# Design review of a minibinder against a DUF4263 protein

The target was a DUF4263 domain-containing protein from Pseudomonadota.

Target sequence: MDDSERLAEQYLRSLNLGDIVYEPDGKVPPDFLVGARIAVEVRRLNQNYEFPDGSRQGLEQLAIPLWKRFKTHLPSLGPSVNGECWYVGLDFRRPLEEWKTLRPLVESELRDFMARPLRSQTTLQITPNLNLDLLRSSKDHGSFFLLGASSDDDSGGWVMGEVERNLRLCIAEKEKKIEPYRSTYPEWWLVLADHIDYSMDEEDRPVFRTEVMPRIQHRFSRIVLIDPRDYRRAFEA

Starting minibinder, 80 residues: RRRFRFFFPRRIFRLLQQLSQRVSEDDNPDVPEIIDAIIEAIAEGDDKELERLLKKLRDNIKGNPKASRLVDRVFGLLFR

All structures and all effects of sequence changes were predicted by computation, not measured.

1. Carrying F13V/D36F, the binder was predicted to bind far worse than the starting design, which remained the working design. Binder Phe13, in helix 1, had rested against target Tyr87, Val88, Gly89, Asp133, Leu135, Gly148 and Ala149. Binder Asp36, in helix 2, had hydrogen-bonded to target Tyr87 and Ser138. The candidate could not be placed reliably on the target. Valine probably underfilled the patch that the ring had covered, and phenylalanine could not supply the carboxylate's hydrogen bonds, but the two effects were not separated.

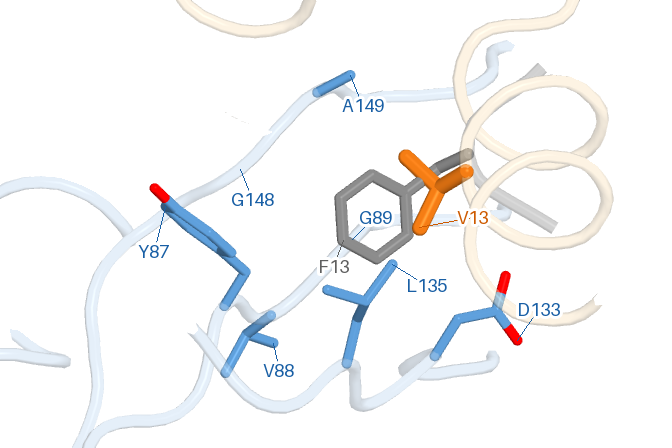
F13V beside target Tyr87, Gly89 and Leu135, with the old side chain gray, the new one orange and target residues blue. These views use one predicted model apiece and draw its polar contacts as dashes; the text goes by what most predictions agree on, which may be fewer bonds.

2. The E33D candidate showed essentially unchanged predicted binding and was not kept. In helix 2, binder Glu33 had only grazed target Ser138, whereas the shorter aspartate hydrogen-bonded to it. Binder Asp36 also gained hydrogen bonds to target Ser137 and His141. Such bonds may have added little because polar groups at a protein surface must give up bonds to water to form them.

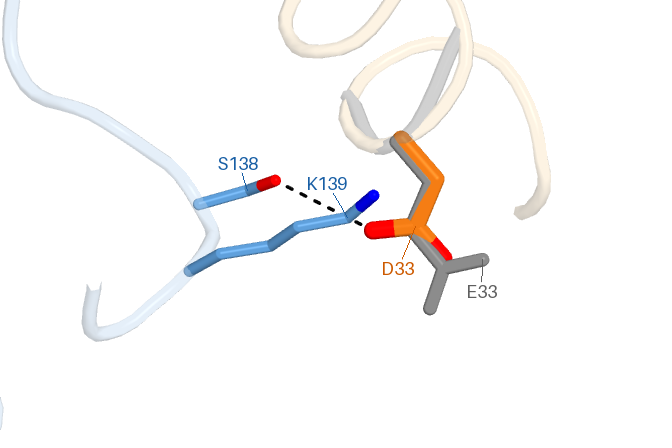
E33D with target Ser138 and Lys139.

3. In the R5W/I39Y candidate, the modelled interaction was greatly weakened, and both substitutions were dropped. Binder Arg5, in the N-terminal loop, had made only slight contact with target Tyr198, while Ile39 of helix 2 had nestled against target Tyr87, Leu135 and Gly148. No dependable binding geometry emerged. A larger, hydroxyl-bearing tyrosine may not have fitted the space held by isoleucine, although the tryptophan could also have contributed.

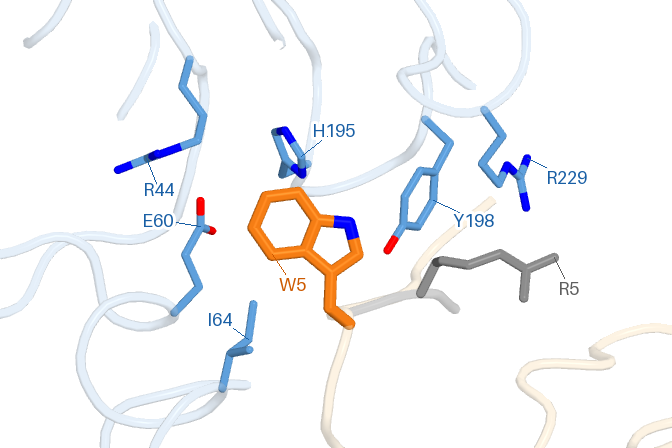
R5W with target residues including Ile64, Tyr198 and Arg229.

4. For the F8S/D36W candidate, the interface was computed to bind far worse, so the working design stood. Binder Phe8, in the N-terminal loop, had lain against target Ser150 and made a backbone hydrogen bond to target Ser155. The new complex was too uncertain for contacts to be assigned. As in candidate 1, a bulky aromatic replaced binder Asp36, suggesting that the site around target Tyr87, Ser138 and Lys139 preferred a small, polar partner. Neither candidate changed that position alone.

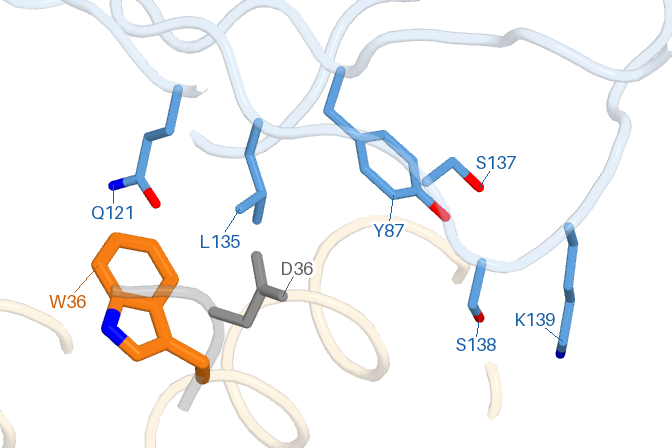
D36W with target Tyr87, Ser137, Ser138 and Lys139.

5. With F8L, the binder was about level with the working design in predicted binding, and the substitution was not adopted. Leucine only brushed target Ser150, Ser151 and Asp152. The binder shifted, and its Asp36 gained a hydrogen bond to target Ser137. The ring at binder position 8 thus appeared dispensable, which pointed toward D36W in the preceding loss, although tolerance of leucine did not establish tolerance of serine.

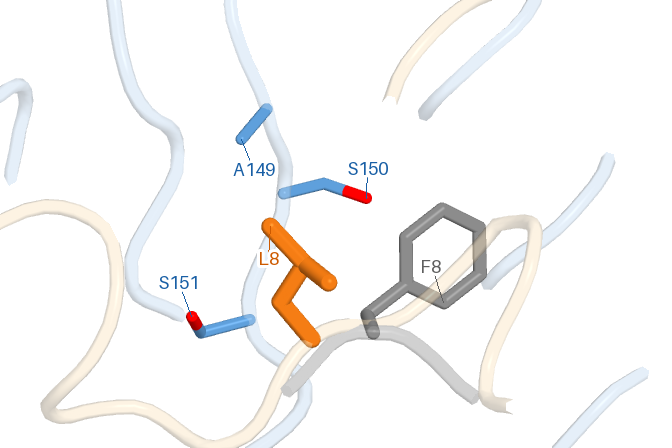
F8L with target Ala149, Ser150 and Ser151.

6. The F7W/R14D candidate showed reduced predicted binding and was set aside. Binder Phe7, in the loop, had contacted target Gln47, and Arg14 of helix 1 had formed salt bridges with target Asp91 and Asp133. The prediction gave no trustworthy placement for the candidate. Reversing the charge beside these carboxylates plausibly turned attraction into repulsion, though a cost from the larger ring at position 7 could not be excluded.

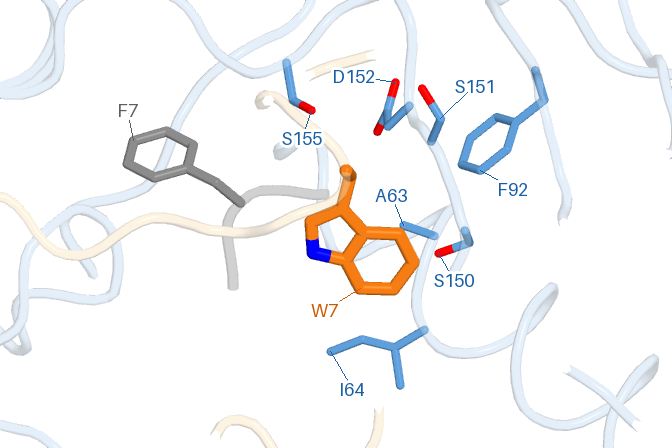
F7W with target residues including Ile64, Phe92 and Ser150.

7. In the R1Q/R2K candidate, the computed interaction was preserved at about the same level, and neither substitution was retained. These N-terminal binder positions had no lasting target contact before or after. The binder moved, bringing its Phe6 against target Trp67 and breaking the salt bridge between its Arg14 and target Asp91. Those changes may have offset each other, or each may have mattered little.

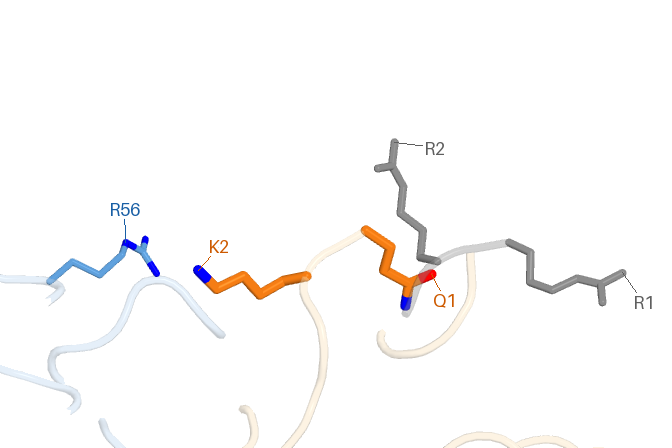
R1Q/R2K with target Arg56.

8. For the R10M/N64H candidate, the interface was predicted to bind far better, and this became the working design. Binder Arg10, in helix 1, had leaned on target Asp153. Methionine instead settled against target Gly89, Leu90, Asp91, Ala149, Ser150 and Ser151, as the binder repositioned and its Asp36 gained a hydrogen bond to target Ser137. A flexible, uncharged side chain probably suited this surface, where small residues allow close packing. Binder loop position 64 had no steady contact as either asparagine or histidine, making R10M the likelier cause, although it was not tested alone.

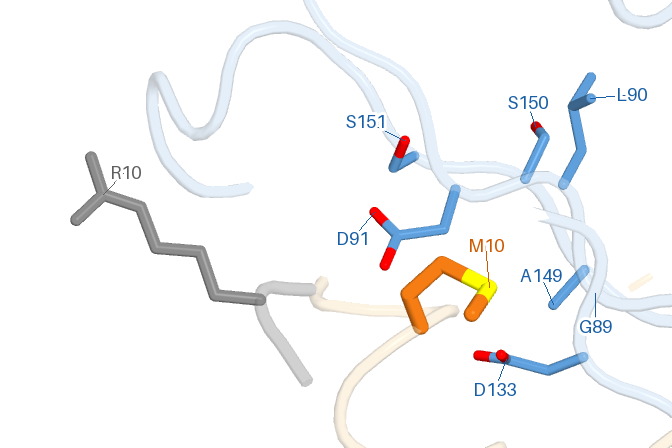
R10M with target Gly89, Leu90, Asp91 and Ala149 to Ser151.

9. Carrying F4M, the binder improved on the working design in predicted binding, and the substitution was carried forward. In the N-terminal loop, binder Phe4 had scarcely reached target Val159 and Asp197. Methionine packed against target Gly157, and the binder's placement changed again. A flexible chain may have approached the glycine backbone more easily than a rigid ring could.

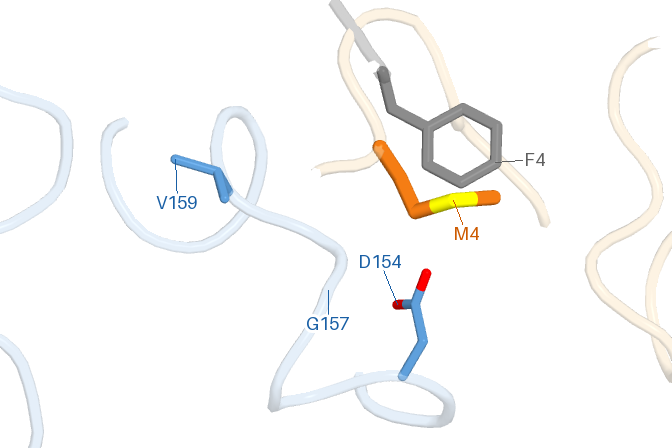
F4M with target Asp154, Gly157 and Val159.

10. The S68A candidate showed no appreciable change in modelled binding and was not taken up. Neither residue at this helix 4 position held a contact with the target. Elsewhere, binder Phe8 gained packing against target Val207 and Glu211, and binder Asp47 against target Trp158, while binder Asp36 lost its packing on target Tyr87. These indirect rearrangements brought no net benefit.

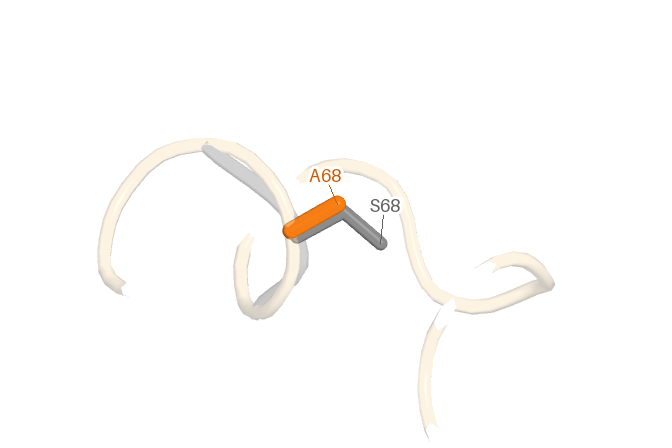
S68A, with no target residue near enough to be drawn.

11. When E33D was tried on the updated working design, the predicted interaction was weakened, so glutamate stayed. Binder Asp33 again replaced a glancing contact with a hydrogen bond to target Ser138, and this time the binder shifted. The local contacts did not explain the loss. The contrast with candidate 2 suggested that the substitution's effect depended on the rest of the binder.

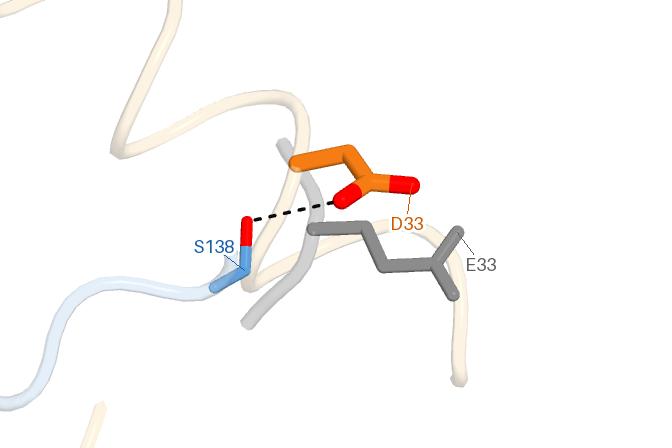
E33D with target Ser138.

12. For the R3H candidate, the interface was expected to bind much as before, and the working design was left alone. Binder Arg3, in the N-terminal loop, had lightly touched target Val159. After a shift of the binder, histidine was similarly peripheral at target Gly156. Exchanging one marginal contact for another apparently mattered little, even with the loss of arginine's charge.

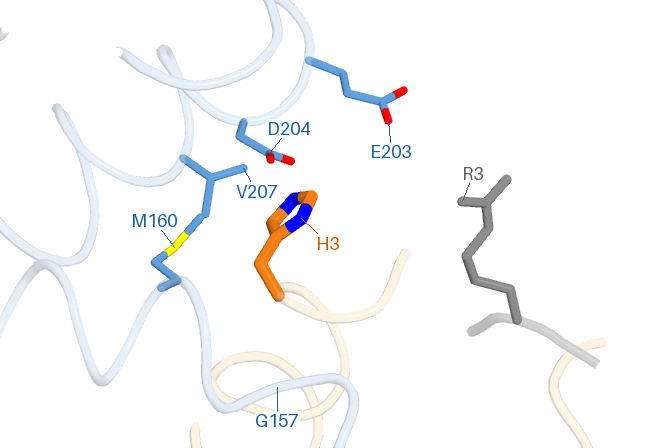
R3H with target residues including Gly157, Met160 and Asp204.

13. With E33R, the binder roughly matched the working design in computed binding, and the substitution was passed over. Arginine skimmed target Ser138 just as glutamate had, while binder Asp36 lost its packing against target Tyr87. Tolerance of a charge reversal suggested that binder position 33 supplied no important electrostatic attraction.

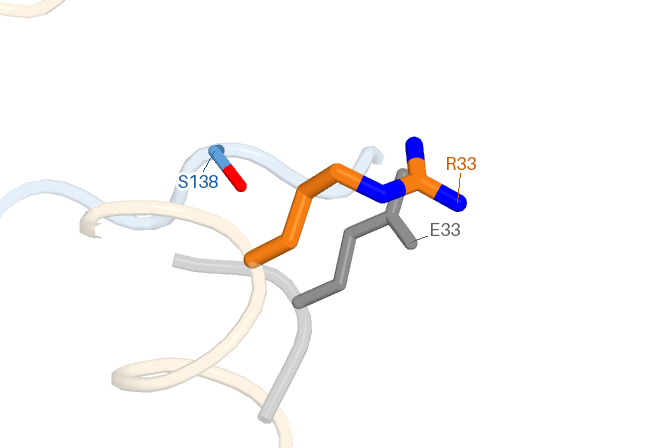
E33R with target Ser138.

14. The Q17M/E40R candidate showed about the same predicted binding and was not kept. Binder Gln17, in helix 1, had hydrogen-bonded to the backbone of target Thr122 and Leu134 and packed against Leu134 and Leu135. Methionine gave up those hydrogen bonds, kept a backbone bond to target Gln121, and lay against target Gln121, Asp133 and Leu135. In helix 2, binder Glu40 had hardly met target Lys139, whereas arginine rested on target Tyr87 and His141. Binder Gln21 and Ile42 gained packing on target Gln121 and Ala149, respectively. Binder Asp36 gained a hydrogen bond to target His141 but lost those to Ser138, and binder Met10 lost contact with target Asp133. Gains and losses may have cancelled.

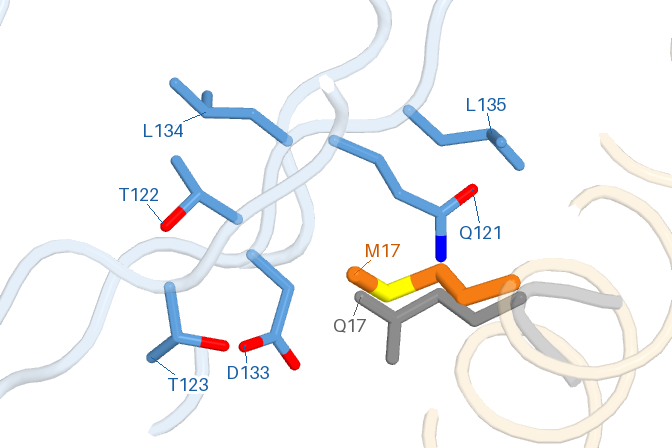
Q17M with target Gln121 to Thr123 and Asp133 to Leu135.

15. In the Q17M/Q21E candidate, the modelled interaction was strengthened, and both substitutions were adopted. Binder Met17 made the same contacts as in candidate 14. One helical turn away, binder Gln21 had made only faint contact with target Gln121, whereas glutamate both packed against it and hydrogen-bonded to it. Binder Ser20 lost its own bond to that residue. The carboxylate may have been a better acceptor for the target's amide. Since neither substitution was tested alone, the gain could have come from Glu21, from Met17 once E40R was absent, or from the pair.

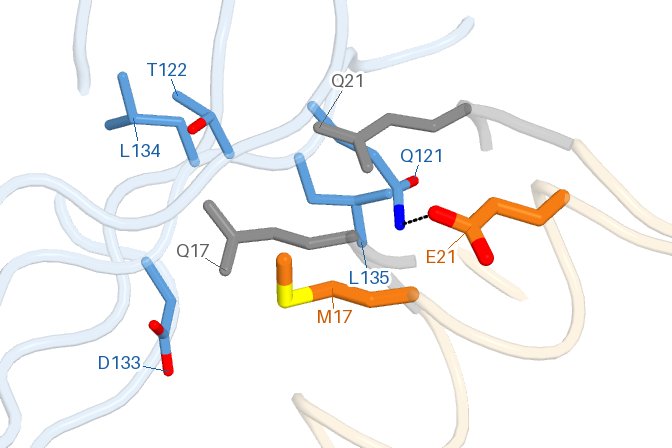
Q17M/Q21E with target Gln121, Thr122 and Asp133 to Leu135.

The best design was candidate 15, which carried F4M/R10M/Q17M/Q21E/N64H. It was predicted to bind far better than the starting design, and its interface was modelled with confidence.

Final sequence: RRRMRFFFPMRIFRLLMQLSERVSEDDNPDVPEIIDAIIEAIAEGDDKELERLLKKLRDNIKGHPKASRLVDRVFGLLFR

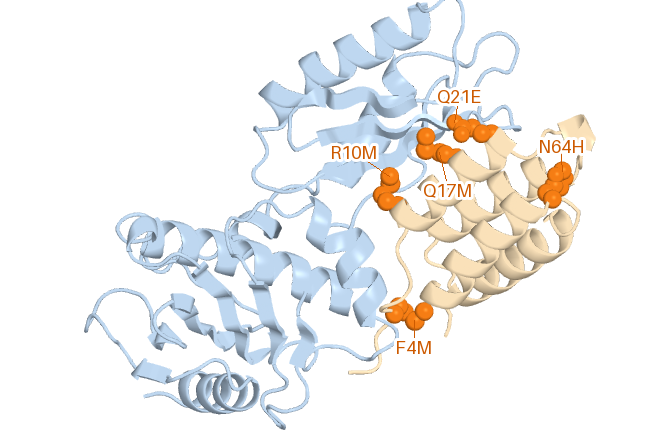
The final complex, with the target pale blue, the binder pale orange and the side chains that differ from the start as orange spheres.

The predictions favored a nonpolar face on binder helix 1, laid across the target's strands and the loop from Gly148 to Ser151. That face comprised an aromatic Phe13 flanked by flexible Met10 and Met17. Polar partners bordered it, with binder Arg14 offering a positive charge to target Asp91 and Asp133, and binder Glu21 a hydrogen-bond acceptor to target Gln121. On helix 2, they favored the small, acidic Asp36 facing target Tyr87, Ser137 and Ser138, and the aliphatic Ile39 against target Tyr87 and Gly148.

In the binder's N-terminal loop, methionine was preferred to phenylalanine at position 4, while positions 1, 2, 3 and 8 each tolerated a substitution. The final model also paired binder Arg5, Arg11 and Glu40 with target Asp204, Glu211 and Lys139, respectively, though the value of these salt bridges was not isolated.

On evidence from paired substitutions, the predictions argued against shrinking binder Phe13, making position 14 acidic, or putting bulky aromatics at 36 or 39. An added hydrogen bond from position 33 brought no gain. Overall, they favored closer packing by flexible, nonpolar side chains, with binder Phe13, Arg14, Asp36 and Ile39 left in place.